Changing a minibinder against an Agaricomycetes nucleoside phosphorylase domain-containing protein

The target is a nucleoside phosphorylase domain-containing protein from Agaricomycetes: MKDLIVDANFPRSLDERVYHLGIRPGEVANRIITVGSPSRAQSIAACLDVSPVPFTLSSERGFLTITGRYHGVPVSIVSIGMGHPNADFFVREVRECLDGDMVVVRLGSCGALIDVPVGSVVVPKSSIAITRNYDYDFARGSAGEPPYRISKPVDADSDLHTALQRALRRTRPGGLEVHVVDDIMNASADSFYSSQGRQTSFPDHNESLLEQVKGTHPDLGSLEVRGAAFSPAGDS

The starting binder: GGIIKIQVFVYDKDGNLLLEKTLFIDDDDPDNPITEDDLNNIKVKIDEEKDEDGNIIFVDIAIQIGDREPKMFIPIPKSN

The two are predicted to dock like this:
């Protein structure tokens, strides 16, 4: 099916649906849970109120939006897949369908935790990026060029970090208590395989990468694949 | 294995990013391991606290994996 495009800067269908997600105002809520797959979105949606029946839209571009109520409160569950481009489509297009502030909670998985007790909630104090150096000749090696770049650390907002620690330790109805680990650095890698130091059949020149990172940053405690950047300006 | 990543983002009405926070939960206990059924039964509750002008000052998030004890956390958006 061909859509008639009426605005080259922000493509929309003739019925005012946004280009990738296919939603329009009234079809998404200000409280949003995002996940990487439609099956996970459907599983979470089973928790929504049965009445009124949730709105569901599966776009031709692979996005699934489920909008209903949880104990009367409007909530959307959106499968946005993986990677920065899909997250960018999501943020920009949902913003055009909403009034007011919006809260997005993305559920995903982490690659590794280092020296962290089982049952802990980990709140990193700082983050670094590990990125593949595309100027490095991975076929032959490059003299004077590293195969990976390690960014300067970016610290979490200290007021927010402290407030979150207090909130996590606060007694709730039901007596919930958690062990909080908050003195570690997170490393966000741009590749599941190469920039996380995994050994595969590709010549990634990464055998000592994690030891090098740990040597420079002894407080390294978590390692993940860089998820979606939900900022229009990118990650800062 | 069952490490859950939680990323929280709060945007204002103009699209400015007020808050970005990443947390990890390792709730995989050898005596009570996280199963596929648990991962397919996650509840997320999001509550906001607002000031008199309607600005979000706290976000209260609870995540429950299957029938396990819920975990609560509050990222605080800062608006000066």
């Amino acid at each position: 099916m061909k859509d008639l495009i009426v605005d080259a800067n922000f493509p929309r269908s003739l019925d005012e649906r946004v280009y990738h997600l296919g939603i329009r105002p009234g079809e998404v809520a200000n409280r949003i849970i995002t996940v990487g797959s439609p099956s996970r979105a459907q599983s979470i949606a089973a928790c929504l109120d049965v009445s009124p029946v949730p709105f569901t839209l599966s776009s031709e571009r692979g996005f699934l939006t489920i909008t209903g109520r949880y104990h009367g409160v409007p909530v959307s569950i959106v499968s946005i897949g993986m990677g920065h481009p899909n997250a960018d489509f999501f943020v920009r297009e949902v913003r055009e369908c909403l009034d007011g502030d919006m809260v997005v909670v993305r559920l995903g998985s982490c690659g590794a935790l280092i020296d962290v007790p089982v049952g802990s909630v980990v709140v990193p104090k700082s983050s670094i990026a590990i990125t593949r150096n595309y100027d490095y000749d991975f076929a032959r090696g490059s003299a004077g060029e590293p195969p990976y770049r390690i960014s300067k650390p970016v610290d979490a907002d200290s007021d927010l970090h402290t407030a979150l620690q207090r909130a996590l330790r606060r007694t709730r109805p039901g007596g919930l208590e958690v062990h909080v680990v908050d003195d570690i650095m997170n490393a966000s890698a741009d590749s599941f395989y190469s920039s996380q130091g995994r050994q595969t059949s590709f010549p990634d020149h990464n055998e000592s990468l994690l030891e090098q990172v740990k040597g420079t940053h002894p407080d390294l405690g978590s390692l993940e694949v860089r998820g979606a950047a939900f900022s229009p300006a990118g990650d800062s | 294995g069952g490490i859950i990543k939680i990323q929280v983002f709060v945007y204002d009405k103009d699209g400015n990013l007020l808050l970005e926070k990443t947390l990890f939960i390792d709730d995989d206990d050898p005596d009570n391991p996280i199963t596929e059924d648990d991962l397919n039964n996650i509840k997320v509750k999001i509550d906001e606290e607002k000031d008199e002008d309607g600005n979000i000052i706290f976000v209260d998030i609870a995540i429950q994996i299957g029938d396990r004890e819920p975990k609560m956390f509050i990222p605080i958006p800062k608006s000066n």

Nothing here was measured, as all structures and binding effects are computational predictions.

In round 1, the binder with K13W was predicted to be a far weaker hit than its parent, the starting design. The loop lysine had rested against target G100, with a backbone hydrogen bond to target D101. With tryptophan, the binder could not be placed reliably, so the contacts offered no explanation. The change was dropped.

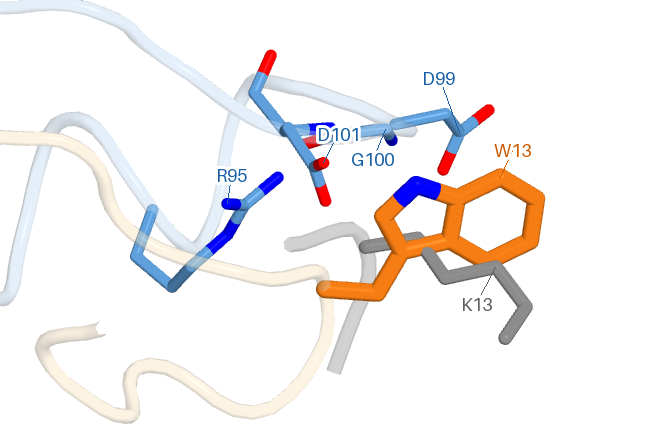
K13W near target R95, D99, G100 and D101, with the old side chain in gray, the new one in orange and target residues in blue. Here and below, any dashes link polar atoms that lie close in one sampled model; the text follows the consensus of the predictions, so the two can differ.

In round 2, the computed verdict on L23M was essentially unchanged binding. Methionine lay against target V123 and L164 as leucine had, suggesting that either nonpolar side chain suited this second-strand position. Leucine stayed.

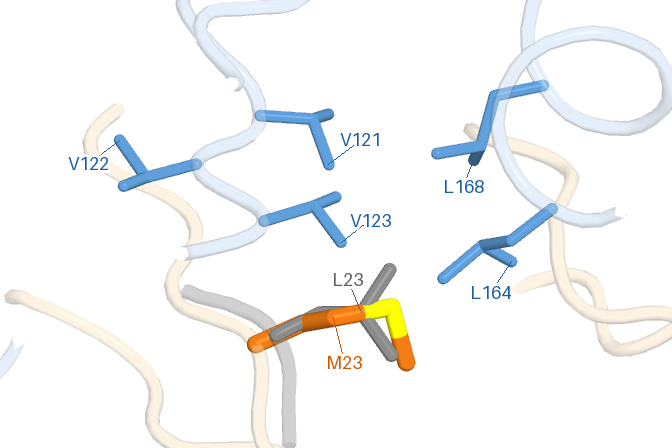
L23M beside target V123, L164 and L168.

Round 3 evaluated D12E, and this binder was predicted to bind more weakly than the parent. The longer loop residue kept the backbone hydrogen bond to target R95, but elsewhere binder I46, E48 and I76 lost contact with target V105, V103 and A163, respectively. The cost may have been indirect, and aspartate was retained.

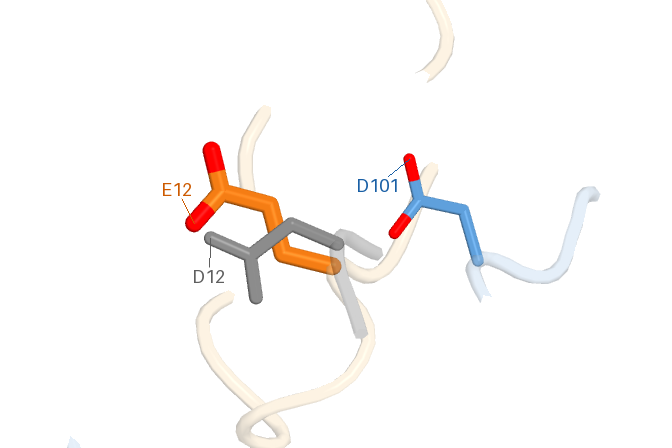
D12E near target D101.

In round 4, I6D, F9L, K21A and D26A together hindered predicted binding. The pose moved, and binder D6 only grazed target L107, where isoleucine had packed. Binder L9 lost the ring's contact with target F230, while binder A21 and A26 lost hydrogen bonds to target H161 and to the G119 and S120 backbone, respectively. Any of these could have mattered, and none of the changes was kept.

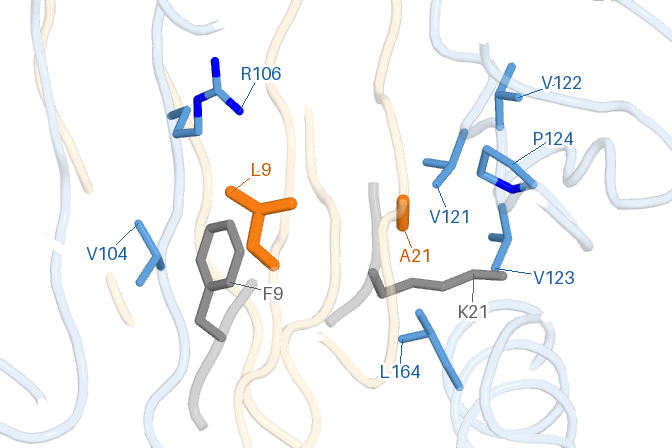
F9L and K21A among target V104, R106, V123 and L164.

In round 5, modelling I3L suggested about the same binding. Leucine preserved the first strand's backbone hydrogen bond to target C110 and its packing against C110 and A112, though it lost target L113. Backbone pairing may explain the tolerance, since either side chain allows it. The parent stood.

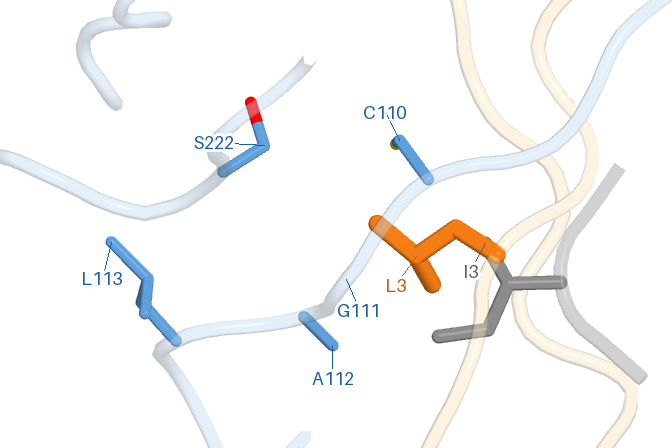
I3L beside target C110, A112 and L113.

In round 6, the binder with V44I and K50R was a stronger predicted hit and became the parent. On the third strand, valine had touched target I33, and the slightly larger isoleucine reached target L107 too. Binder R50 hydrogen-bonded to the backbone of target D101, where lysine had found no lasting partner. Fuller nonpolar packing, the new bond or both could have helped.

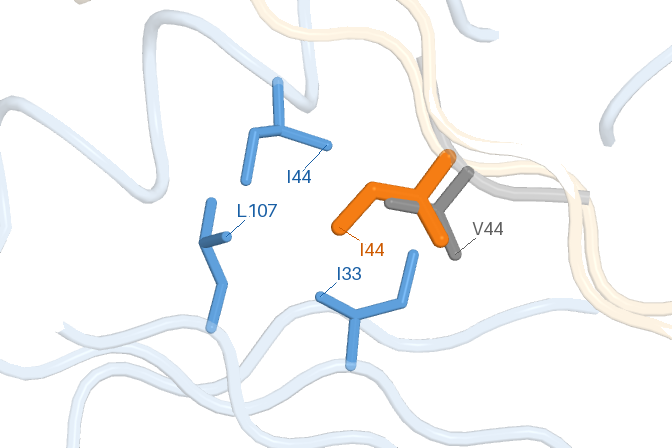
Binder V44I among the target's I33, I44 and L107.

In round 7, the computed verdict on D28V was reduced binding, and it was discarded. Valine packed against target V118, which the loop aspartate had only brushed, while binder K45 lost target Y70. An added nonpolar contact was evidently not enough, perhaps because this loop position preferred a polar residue.

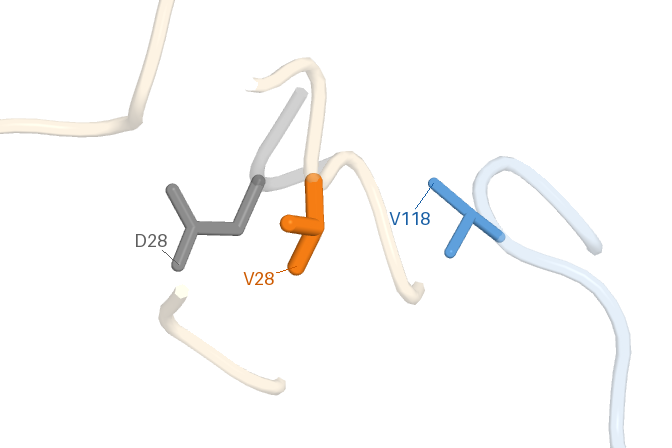
D28V beside target V118.

Round 8 evaluated L19K with D28S, and this binder was expected to bind about as strongly as the parent. Binder position 19 traded packing against target L160 for a salt bridge with target D157, possibly an even exchange. Serine, like the aspartate before it, only skimmed target V118. Neither change was carried forward.

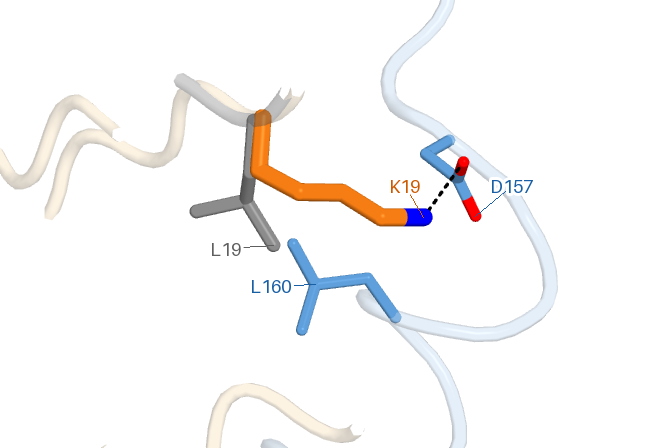
L19K near target D157 and L160.

In round 9, P75F helped predicted binding and joined the parent. Proline had made no lasting target contact, whereas phenylalanine lay against target V181. The pose shifted, and binder D60 gained a salt bridge with target R170. Replacing proline also restores a backbone NH to the fifth strand, so the benefit may have extended beyond the ring's own packing.

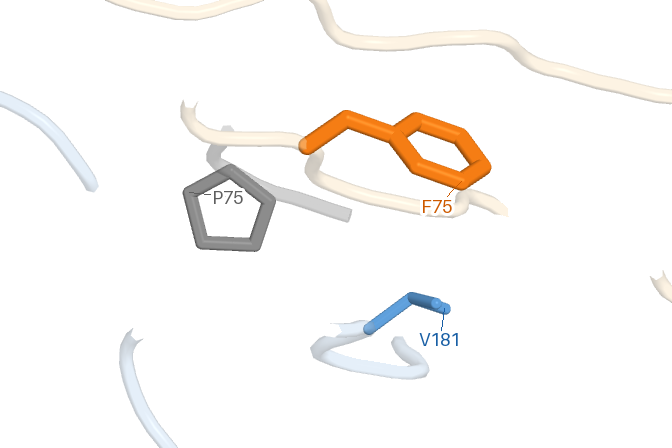
P75F beside target V181, with the old binder laid onto the new pose.

In round 10, modelling G2L, K21R, M72P and F75L together suggested little difference in binding, so the parent stood. Binder L2 gained contact with target S109, and binder R21 with target H161 and L164. Binder position 75 moved from target V181 to L164 in a shifted pose. Proline at 72, which cannot donate a backbone hydrogen bond, lost methionine's pairing with target E177 and H179. Gains and losses may have cancelled.

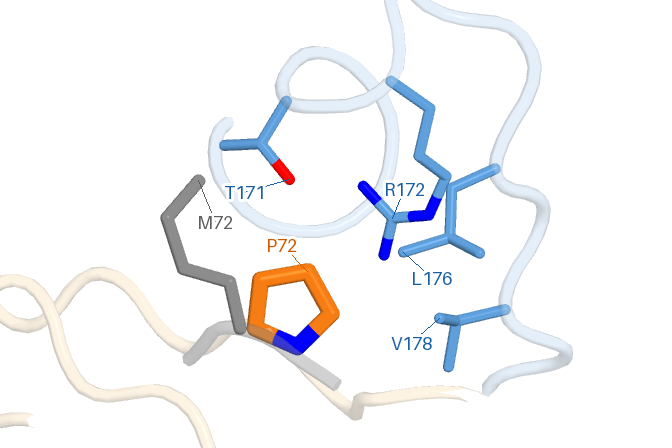
M72P near target T171, R172, L176 and V178, with the old binder laid onto the new pose.

In round 11, the binder with K43Y, D47G, E69L and S79A was a far weaker predicted hit and was set aside. Binder Y43 kept target C47 and added R172, binder L69 touched target G175 as glutamate had, and positions 47 and 79 remained largely out of contact. These contacts did not explain the drop, although glycine may have destabilized the binder's third strand.

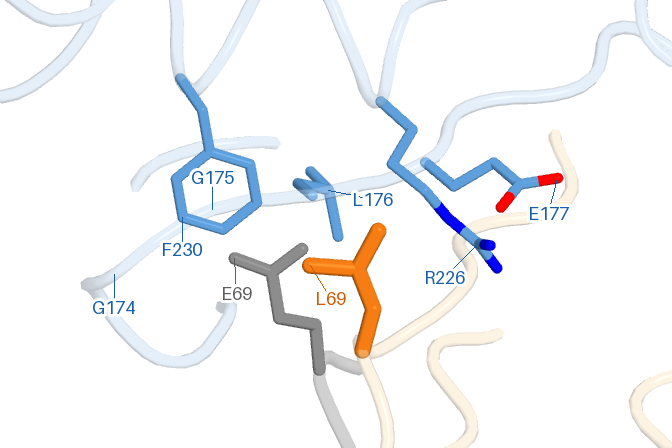
E69L near target G174, G175, L176 and E177.

In round 12, the computed verdict on G2Q was roughly unchanged binding. The pose shifted, but neither glycine nor glutamine held a contact with the target, suggesting that this position near the chain's start mattered little. Glycine remained.

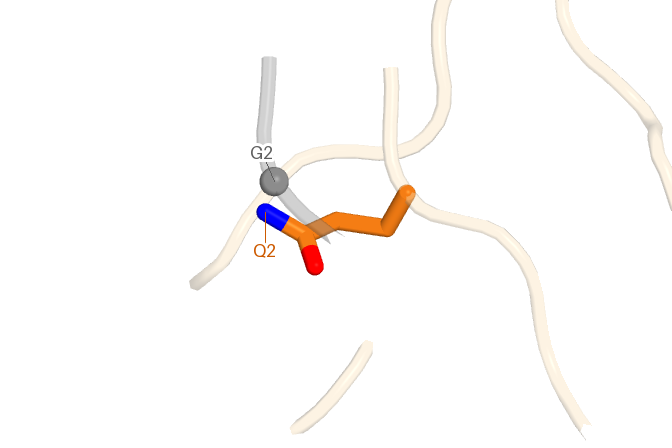
G2Q, with no target residue close enough to be drawn.

Round 13 evaluated I6L, F24Y, N32D and K71Q. This binder was predicted to bind more strongly and became the parent. In a new pose, binder L6 packed against target V105, which isoleucine had only grazed. Binder Y24 kept target C110, gave up I114, and reached V116, P117, S120 and V122, while its backbone paired with target V121 and V123.

Binder D32 gained a backbone hydrogen bond to target K125. Binder Q71 exchanged lysine's salt bridge with target E177 for hydrogen bonds to the backbone of target P124 and K125. Adding an acid and removing a positive charge may have suited the surroundings of that target lysine, but no change could be credited alone.

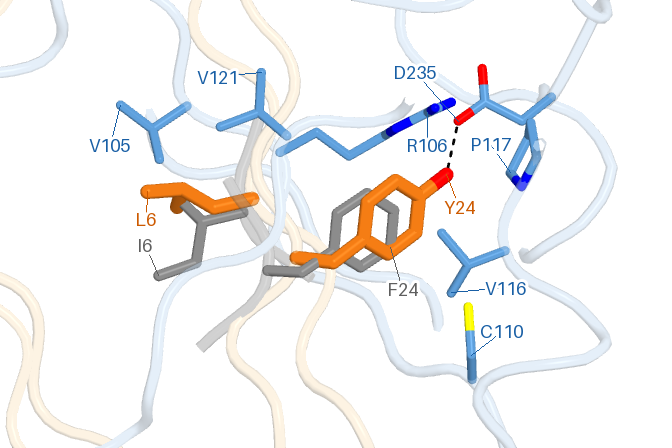
F24Y and I6L among target V105, C110, V116, P117 and V121.

In round 14, K5W, K13R, D27N and V59G together severely hindered predicted binding and were rejected. Binder W5 added packing against target S109, C110 and F192. Binder R13 formed a salt bridge with target D99 but sat near the like charge of target R95. Binder N27 lost the salt bridge to target K125, and binder G59 lost target V103. As the pose moved, such losses presumably outweighed the new contacts.

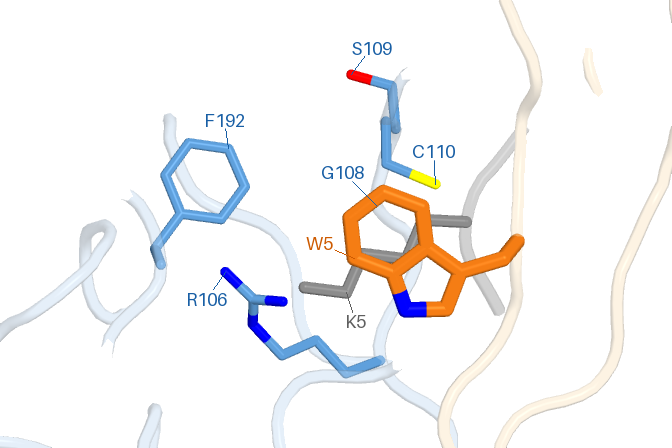
K5W among target G108, S109, C110 and F192, with the old binder laid onto the new pose.

In round 15, modelling E69F suggested much poorer binding, so glutamate stayed. It had only brushed target G175, and phenylalanine found no lasting partner. The pose shifted, and binder I25 and D26 lost packing along target V122, V123 and K125. Together with the group containing E69L, this hinted that a nonpolar residue was unsuited to this loop position.

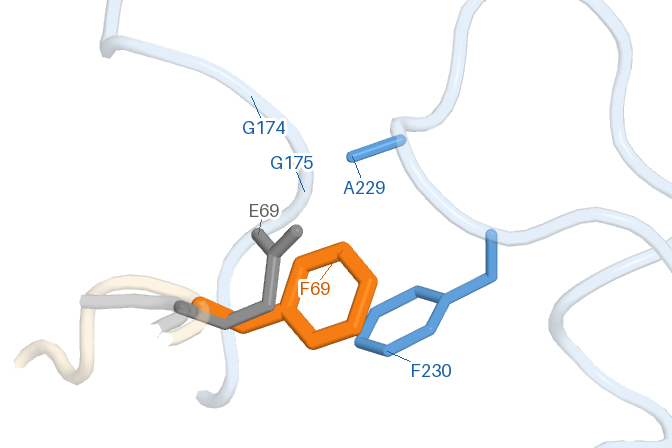
E69F near target G174, G175, A229 and F230.

In round 16, the binder with K21M was a weaker predicted hit and was not kept. Methionine reached target L164, where the parent's lysine had no stable contact. However, the binder moved and its Y24 lost target V116, P117 and S120, so the new contact may have cost better ones nearby.

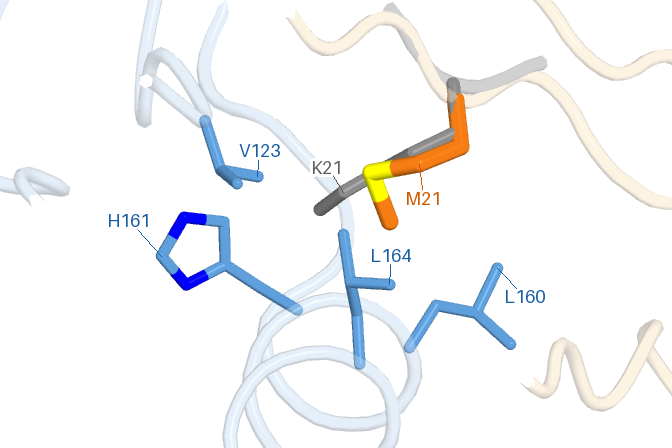
K21M near target V123, L160, H161 and L164, with the old binder laid onto the new pose.

In round 17, the computed verdict on V8F with M72W was greatly reduced binding, and both were dropped. Binder F8 pressed against target V105, which valine had barely reached, and position 72 moved from target A167 to R172 and P173. Binder I3 lost its backbone bond to target C110 and its packing against A112 and L113. One or both bulky rings may have displaced the first strand's end.

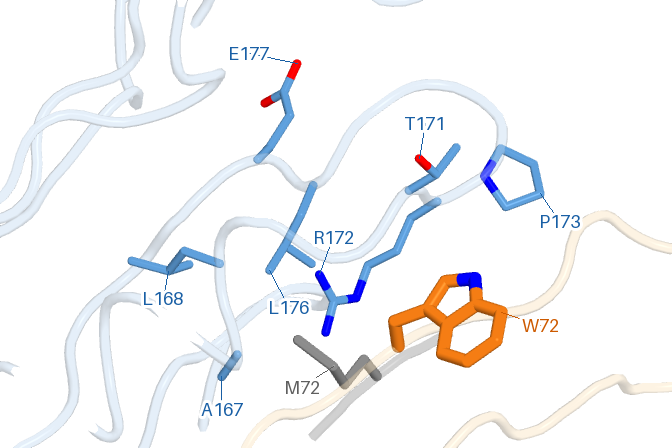
M72W among target A167, L168, R172 and P173.

Round 18 evaluated K13N with K21W, and this binder was predicted to bind more weakly than the parent, which was retained. Binder N13 added hydrogen bonds to target R95 and G100, and binder W21 packed against target V123 and L164. Yet the pose shifted and binder Y24 lost the same contacts as with K21M, which pointed to position 21 without clearing position 13.

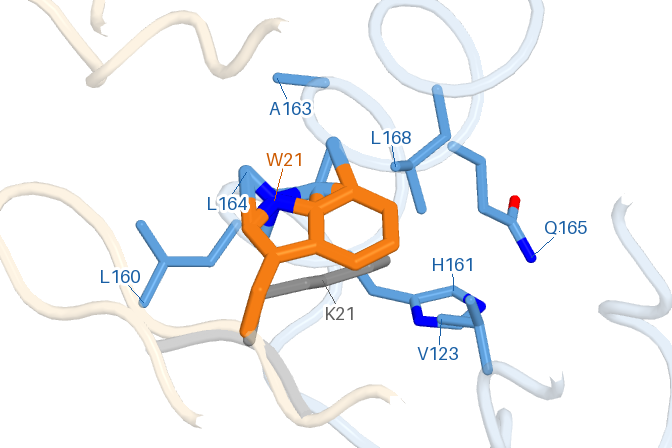
K21W among target V123, L160, H161 and L164, with the old binder laid onto the new pose.

The best design came from round 13 and carried I6L, F24Y, N32D, V44I, K50R, K71Q and P75F. It was predicted to bind far better than the start, with a confidently modelled interface, although binder R50 and F75 no longer held steady target contacts.

Its sequence: GGIIKLQVFVYDKDGNLLLEKTLYIDDDDPDDPITEDDLNNIKIKIDEERDEDGNIIFVDIAIQIGDREPQMFIFIPKSN

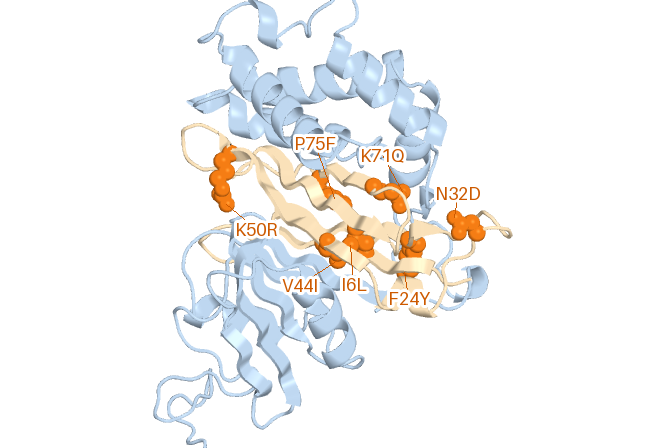
The final complex, with the target in pale blue, the binder in pale orange and side chains that differ from the start as orange spheres.

The predictions favored a binder that paired backbone to backbone with the target's strands. Binder I3, K5, Q7, F9 and Y11 ran along target C110 to M102, while binder Y24 and D26 paired with target V121, V123 and K125. Medium-sized nonpolar side chains at binder positions 6, 44, 46, 59 and 61 covered target I33, V103, V105 and L107, and an aromatic ring at 24 lay against target V116 and P117. Acidic residues suited the target's positive charges, with binder D27 meeting K125, E48 meeting R31, E49 meeting R166 and R170, and D60 also meeting R170.

The predictions argued against nonpolar replacements at binder positions 21, 28 and 69, lengthening D12, and replacing K13, especially with tryptophan. Large rings at 8 and 72 were also disfavored, though only as a pair. Above all, the models favored preserving strand pairing and the packing around binder Y24 over adding contacts that shifted the binder away from them.